# Reading an antibody interface on a ubiquitin-like domain

The target is a ubiquitin-like domain-containing protein from the BOP clade of grasses. Its site combines loops, strand residues and parts of nearby helices, and the binder is an antibody Fv. All structures and binding changes here are computed predictions, with nothing measured.

Target sequence: MEVTFERTKQQAFTLEIWYFSTVRQVKELVMQKTDIPVESQRLFLRGKELVDDDKGVQDYSVVEGSRILVVRRRPPAARRAET

Starting antibody: VH: QVQLVESGGGVVQPGRSLRLSCAASGFTFSKSIMHWVRQAPGKGLEWVALILGKGKQRYYADSVKGRFTISRDNSKNTVYLQVNTLRAEDTALYYCAREVLLKPPYKDIQLDYWGQGTLVTVSS VL: QSVLTQPPSVSAAPGQMVTISCSGSSSNIGSSSVSWYQHLPGTAPKLLIYDNTKRASGIPDRFSGSKSGTSVTLGITGLQTGDEADYYCGTWDKSLNSYVFGGGTKLTVL

Backbone model:
Amino acid sequence: MEVTFERTKQQAFTLEIWYFSTVRQVKELVMQKTDIPVESQRLFLRGKELVDDDKGVQDYSVVEGSRILVVRRRPPAARRAET
Amino acid sequence: QVQLVESGGGVVQPGRSLRLSCAASGFTFSKSIMHWVRQAPGKGLEWVALILGKGKQRYYADSVKGRFTISRDNSKNTVYLQVNTLRAEDTALYYCAREVLLKPPYKDIQLDYWGQGTLVTVSS
Amino acid sequence: QSVLTQPPSVSAAPGQMVTISCSGSSSNIGSSSVSWYQHLPGTAPKLLIYDNTKRASGIPDRFSGSKSGTSVTLGITGLQTGDEADYYCGTWDKSLNSYVFGGGTKLTVL
């Protein structure tokens, strides 16, 4: 299915998405296009965030011609990169 | 009429390569998801791979990952399966199948037209 | 071994009824809709049932499908000798990221 991804003040782009893709798999494709890390992505369909990365995108009603807003979450200043 | 015609099968030695082709007609090929499914002698159907309409997204069974490559040429209405590093267990009749072009919601995968298959025999 | 379990064979007389089970898990039947395929010897496989319960075009209403939890069942009533075939369930598996078929069931009409 063809899905359009929008970013504030950025040119929108379209990706071909498998029906049974998980949210994580879609975020991986968005990362390949935008260089936004998967963990930094928030995806919104009609104002509803796709919050569960292991859930199928169709469980959020993503379909042919859907438009998804891509928001980069601000990295937490206190998030430590400790092992 | 929808037609799917596989070709490129044959007898090959282990470790060799083969390219299977499936010529499609009678439908909008560039919008259709295409699959390869195989059946080893005396065994059931085994799904091998799929490719989305634009040819950018491809999915493989674990048994063939890294050895097989699915591709398509939409200008020729043809889907391909490059089968590398062939093993005895790859001996099978290889079917090309079309997935139904669905409208939302996409709840399932429907393989509504199949070719007659092309035989690959891996023999020493 | 398939992740979808079917009986290897079933049989019944002409005019009778059979059911064919297909058991899976939450990663396949529990999360995705199931299709059923008929494979007559020497022919290409044929779609019978899709979306668990819906008949494909041209399939008579003596073929039916049902789903309960992580299992599906194909029902065939009014058996005819032309129904002798192999029958496969198929669905998407989230864990394998793959389409999967059941092992197949050979129907014999005696």

Heavy and light chain residues carry the prefixes H: and L:, while target residues have none. Numbering runs sequentially along each chain. Each mutant is made from, and compared with, the baseline: the best design so far.

## The heavy chain's CDR-H3 and CDR-H2 loops

With tryptophan in place of both H:Lys107 and H:Asp108, the first mutant comes out behind in the prediction. Both original CDR-H3 residues only graze the target. H:Trp107 settles against Tyr19, Gln58 and Val63, while H:Trp108 finds no lasting partner. Meanwhile H:Tyr106 loses Tyr19 and Gln58, suggesting that the new ring competes with its neighbor.

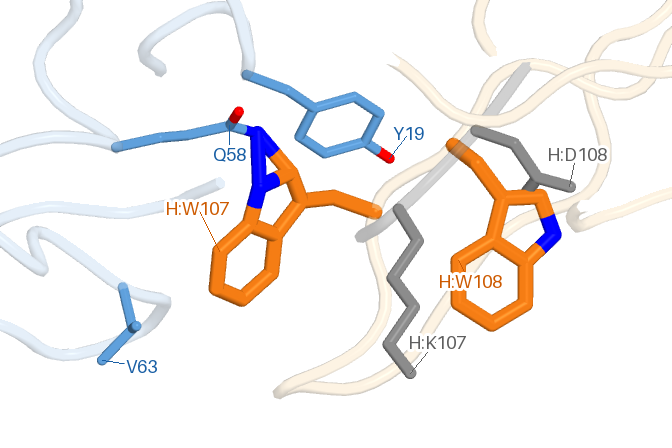
Tryptophans at H:107 and H:108 near Tyr19, Gln58 and Val63, with the old binder overlaid on the new pose: old side chains gray, new orange, target blue. These views use one predicted model apiece and draw its polar contacts as dashes; some don't hold up in repeat predictions, and the text doesn't count them.

Aspartate in place of both H:Pro105 and H:Ile109 greatly reduces predicted binding. The proline only brushes Gln58, but the isoleucine rests on Trp18 and Phe20. No reliable pose emerges, though burying a charge against those rings would plausibly be costly.

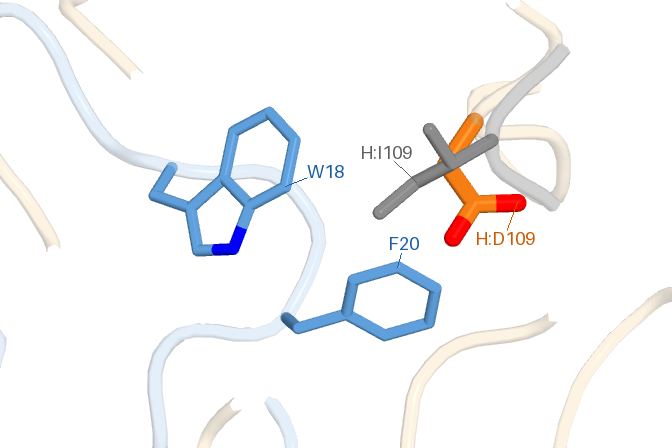
Aspartate in place of H:Ile109, with Trp18 and Phe20.

Threonine in place of H:Gly53, with arginine in place of H:Lys107, improves predicted binding. In CDR-H2, threonine keeps glycine's backbone hydrogen bond to Glu16 and adds a side-chain hydrogen bond and packing. Arginine forms a salt bridge with Asp59, and H:Glu99 now meets Trp18. Either edit could be responsible, and both join the baseline.

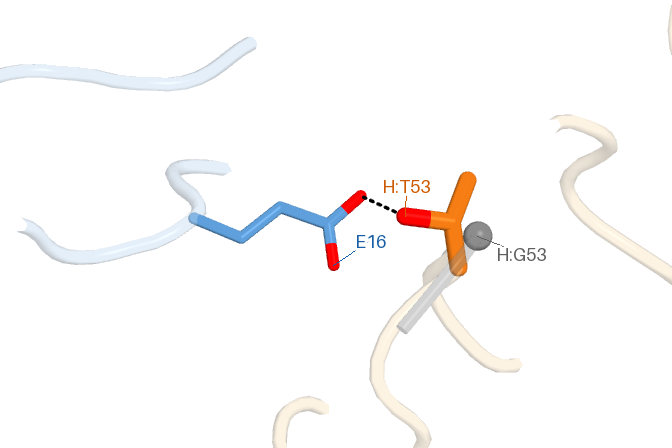
Threonine in place of H:Gly53, beside Glu16.

A mutant with glycine in place of H:Lys54 and asparagine in place of H:Tyr106 falls far behind in the prediction. Lysine's contact with Glu2 and backbone bond to Glu16 disappear. Tyrosine lies against Met1, Tyr19, Gln58 and Val63 and hydrogen bonds to Gln58 and Glu64, whereas asparagine merely skims Tyr19 and Phe20. The pose shifts, perhaps because both loops lose their footing.

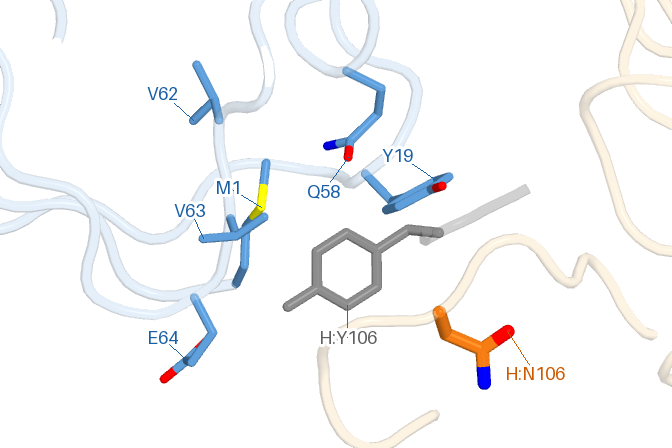
Asparagine in place of H:Tyr106, with Met1, Tyr19, Gln58, Val63 and Glu64.

Predicted binding drops sharply with glutamine in place of H:Leu52 and isoleucine in place of H:Leu101. H:Leu52 sits against Glu16 and Trp18, while H:Leu101 has no stable contact. That makes the polar glutamine the likelier cause, but there is no dependable pose to check.

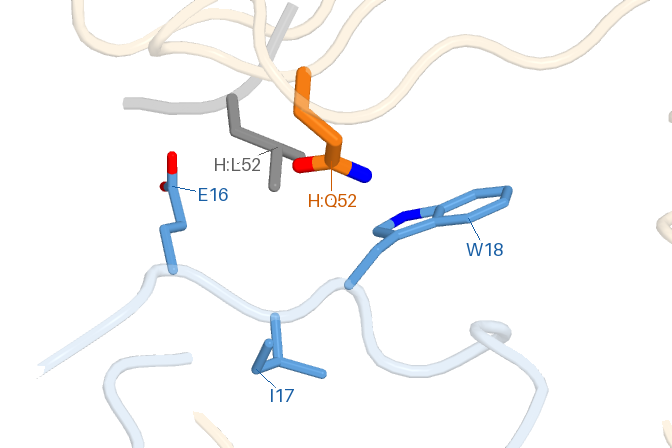
Glutamine in place of H:Leu52, with Glu16, Ile17 and Trp18.

Asparagine in place of H:Tyr106, now with phenylalanine in place of H:Ile109, comes out far behind in the prediction. Phenylalanine preserves isoleucine's contacts with Trp18 and Phe20, but asparagine holds none of tyrosine's, and H:Leu102 slips off Tyr19. The missing tyrosine seems the larger problem.

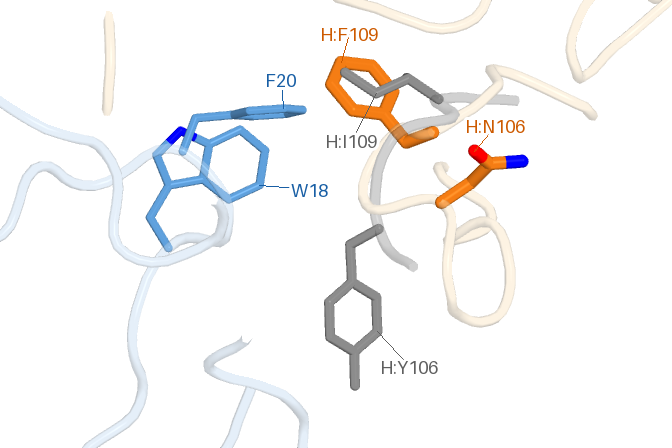
Asparagine at H:106 and phenylalanine at H:109, with Trp18 and Phe20 and the old binder overlaid on the new pose.

Pairing asparagine in place of H:Tyr106 with proline in place of H:Arg107 strongly reduces predicted binding. Proline trades the Asp59 salt bridge for contact with Tyr19 and Phe20. Asparagine hardly reaches Tyr19, which H:Leu102 again loses. Seen with different partner edits, this pattern suggests that a small amide cannot replace the tyrosine ring.

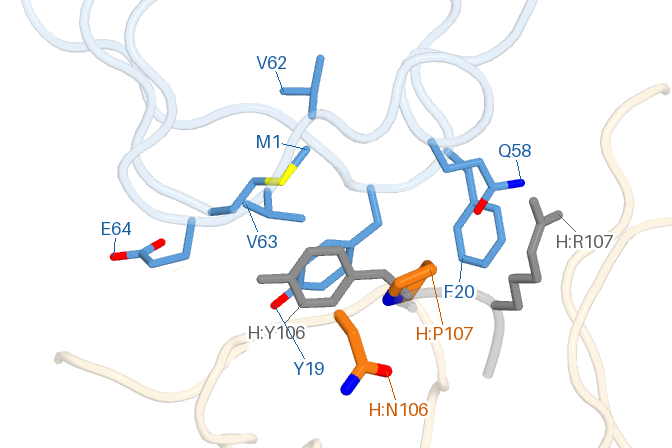
Asparagine at H:106 and proline at H:107, with Tyr19, Phe20, Gln58 and Val63.

## Around Trp18, Tyr19 and Phe20

With leucine in place of H:Glu99 and asparagine in place of L:Ser32, the mutant comes out ahead in the prediction. Glutamate and leucine both touch Trp18 from CDR-H3, but a nonpolar side chain probably suits the ring better. In CDR-L1, asparagine rests on Phe20, which the shorter serine scarcely reaches. H:Tyr106 loses its contact with Met1. Both edits enter the baseline, their separate contributions unknown.

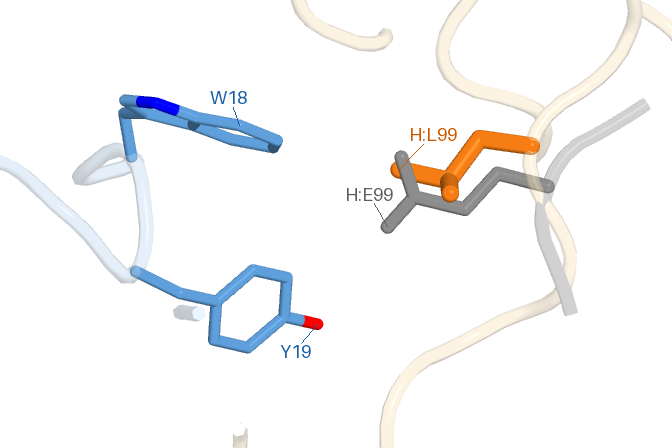
Leucine in place of H:Glu99, with Trp18 and Tyr19.

Threonine in place of H:Lys56 and valine in place of H:Leu101 leave predicted binding essentially unchanged. Neither residue at H:56 engages the target, and valine gives up only a glancing touch on Tyr19. These positions appear peripheral, and the baseline stays as it is.

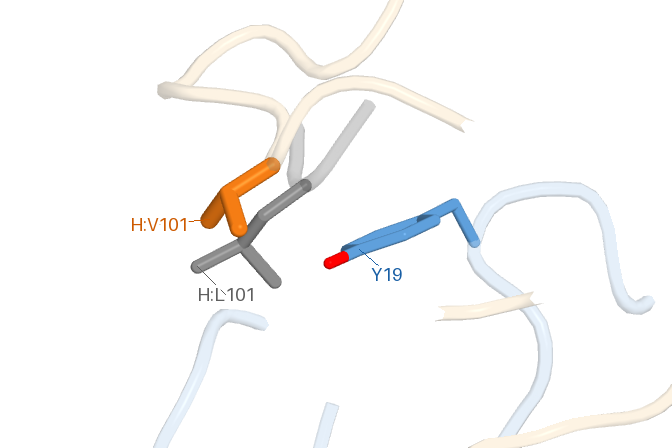
Valine in place of H:Leu101, with Tyr19.

## Glu16 and the facing loop

Tyrosine in place of H:Thr53, with asparagine in place of H:Ile109, greatly reduces predicted binding. Tyrosine abandons threonine's hydrogen bonds to Glu16 and leans on Tyr19. Asparagine keeps Phe20 but loses Trp18, so both polar bonding and hydrophobic cover may suffer.

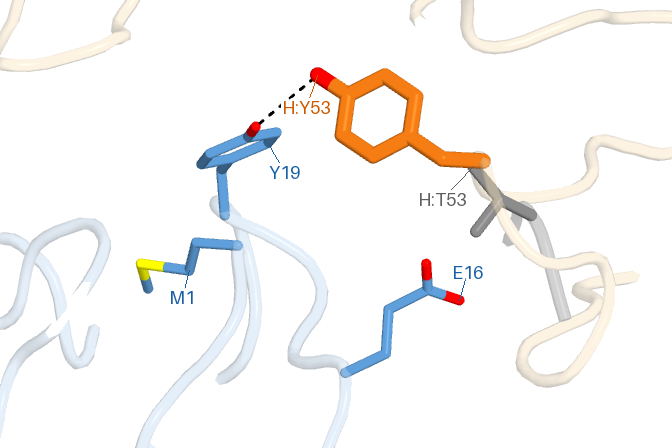
Tyrosine in place of H:Thr53, with Met1, Glu16 and Tyr19.

The prediction puts tyrosine in place of H:Thr53 plus serine in place of H:Tyr106 far behind. H:Tyr53 only grazes Glu16. Serine retains the backbone bond to Gln58, which needs no ring, but loses Tyr19, Val63 and the bond to Glu64's backbone. H:Leu99 also comes off Trp18.

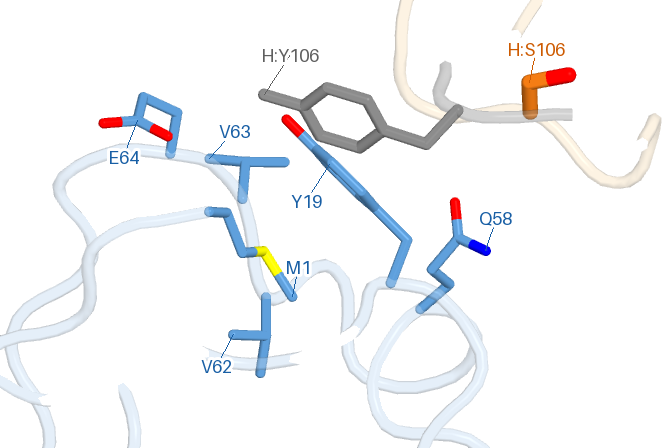
Serine in place of H:Tyr106, with Tyr19, Gln58, Val63 and Glu64.

With glycine in place of H:Thr53 and proline in place of L:Ala56, predicted binding is reduced. Glycine keeps only a faint contact with Glu16, while L:56, in CDR-L2, has no regular partner either way. This points to a useful role for threonine, although an indirect effect of proline remains possible.

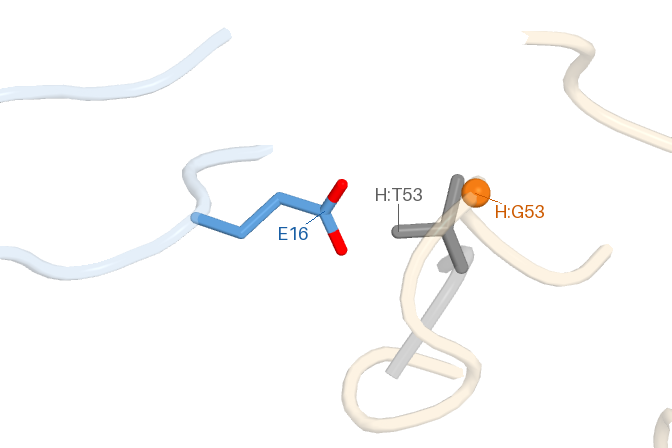
Glycine in place of H:Thr53, beside Glu16.

## CDR-L3 and CDR-H2 at the aromatic loop

Methionine in place of L:Trp92 and histidine in place of L:Asn97 land far behind in the prediction. The CDR-L3 tryptophan spans Trp18 and Phe20, but the slimmer methionine reaches only Phe20. Histidine swaps a marginal contact with Gln25 for one with Thr22. A new salt bridge from L:Lys94 to Asp59 apparently cannot compensate.

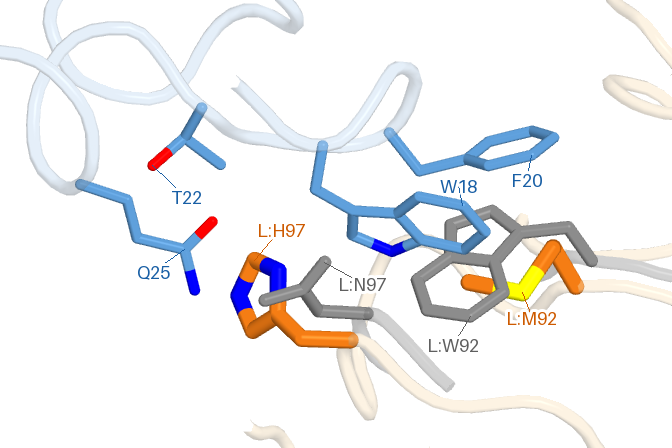
Methionine at L:92 and histidine at L:97, with Trp18, Phe20, Thr22 and Gln25.

Tyrosine in place of H:Leu52, alongside threonine in place of H:Tyr106, reduces predicted binding steeply. Without a trustworthy pose, the explanation is tentative. A ring may crowd leucine's place beside Glu16 and Trp18, while threonine is probably too short to span Tyr19 and Val63.

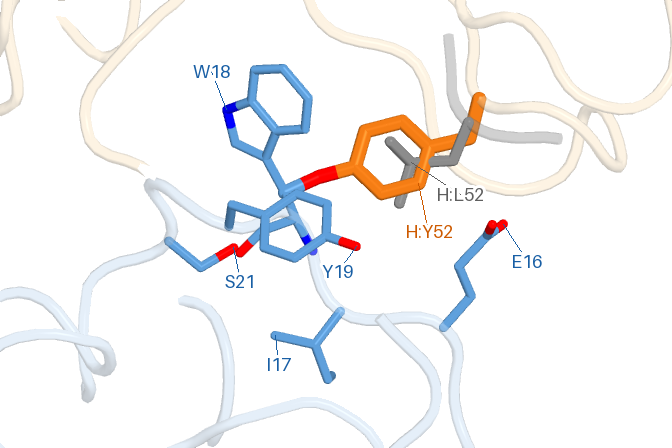
Tyrosine in place of H:Leu52, with Glu16, Trp18, Tyr19 and Ser21.

A mutant carrying phenylalanine in place of L:Asn32 and valine in place of L:Trp92 comes out far behind in the prediction. Both positions still meet Phe20, but L:92 and H:Ile109 lose Trp18. As with methionine, touching Phe20 alone seems a poor substitute for tryptophan's broad coverage.

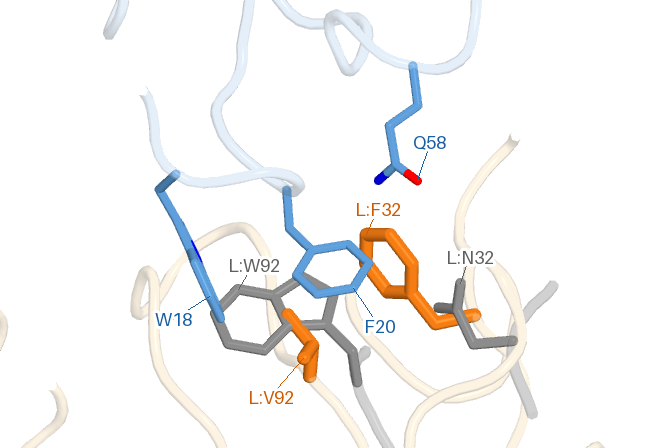
Valine at L:92 and phenylalanine at L:32, with Trp18, Phe20 and Gln58.

## CDR-H2 along the target strand

Predicted binding is much reduced by lysine in place of H:Gln57 and glycine in place of H:Leu102. Glutamine lies against Leu29, whereas lysine turns to Glu16, and glycine gives up Tyr19. Although the opposite charges look attractive, H:Thr53 and H:Lys54 lose their hydrogen bonds to Glu16, which may outweigh any gain.

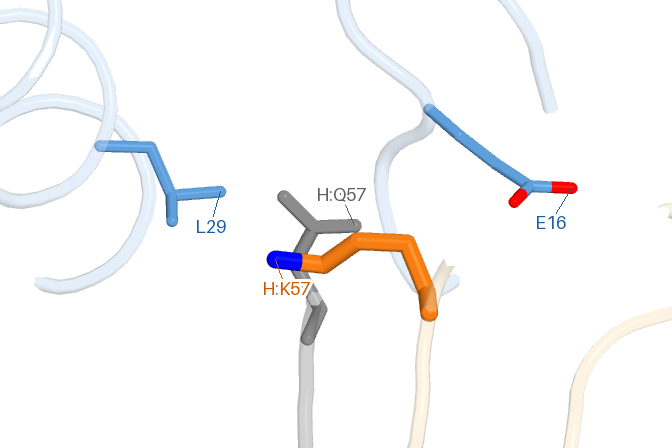
Lysine in place of H:Gln57, with Glu16 and Leu29.

Proline in place of H:Thr53 and aspartate in place of L:Asn32 put the design far behind in the prediction. Proline, lacking both a hydroxyl and a backbone NH, loses threonine's bonds to Glu16, though neighboring residues pick up contacts there. Aspartate stays on Phe20 but brings a possibly unwelcome charge, and H:Leu99 leaves Trp18.

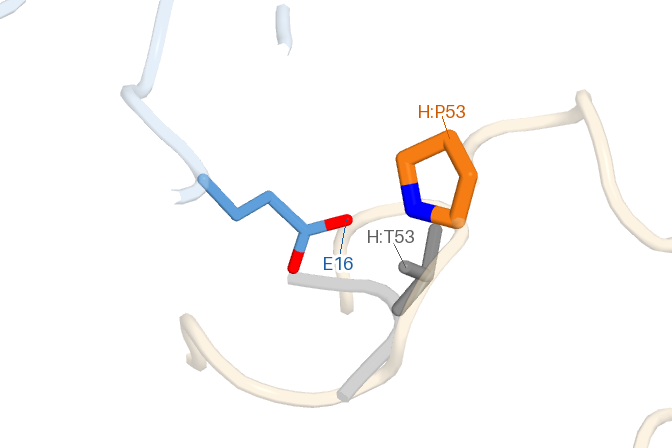
Proline in place of H:Thr53, beside Glu16.

Glycine in place of H:Thr53 with serine in place of L:Asn32, restoring both starting residues, reduces predicted binding. Glycine keeps only the backbone bond to Glu16, and serine hardly reaches Phe20. At least one of the replaced side chains therefore seems to contribute.

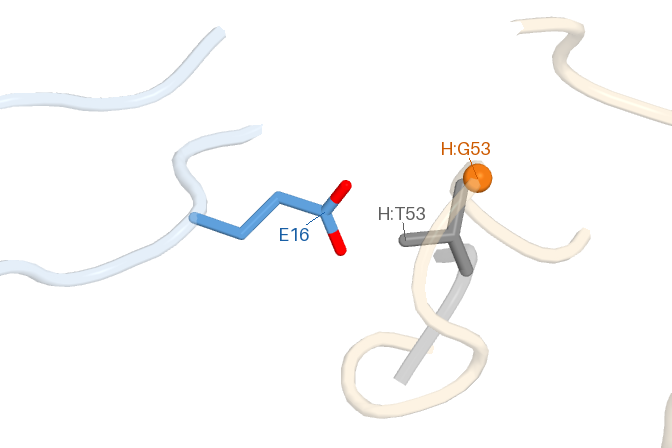
Glycine in place of H:Thr53, with Glu16.

## The whole interface

The best design carries threonine in place of H:Gly53, leucine in place of H:Glu99, arginine in place of H:Lys107 and asparagine in place of L:Ser32. It comes out far ahead of the start in the prediction, with moderate confidence in the modelled interface.

Final antibody: VH: QVQLVESGGGVVQPGRSLRLSCAASGFTFSKSIMHWVRQAPGKGLEWVALILTKGKQRYYADSVKGRFTISRDNSKNTVYLQVNTLRAEDTALYYCARLVLLKPPYRDIQLDYWGQGTLVTVSS VL: QSVLTQPPSVSAAPGQMVTISCSGSSSNIGSNSVSWYQHLPGTAPKLLIYDNTKRASGIPDRFSGSKSGTSVTLGITGLQTGDEADYYCGTWDKSLNSYVFGGGTKLTVL

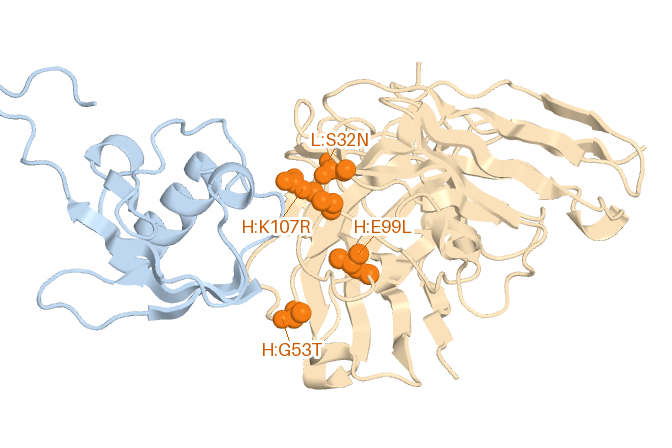
The final complex, with the target pale blue, the binder pale orange and side chains that differ from the start as orange spheres.

Because every mutant pairs two edits, preferences at single positions are inferences. The predictions favor a largely hydrophobic cradle for Trp18, Tyr19 and Phe20: aliphatic side chains at H:52, H:99, H:102 and H:109, and a broad tryptophan at L:92, with neutral asparagine at L:32 alongside. H:Ile33, H:Leu50 and H:Tyr59 also line this cradle but are untested.

On its flanks, they favor tyrosine at H:106, spanning Tyr19 and Val63 while bonding to Gln58 and Glu64, and a compact, hydrogen-bonding threonine at H:53 facing Glu16. The case for H:Arg107 is weaker, since its salt bridge is not among the final contacts.

The predictions disfavor polar or charged replacements for the cradle's aliphatic residues, smaller side chains at H:106 or L:92, and glycine, proline or tyrosine at H:53. New contacts elsewhere do not appear to repay uncovering Trp18 or breaking the hydrogen bonds to Glu16.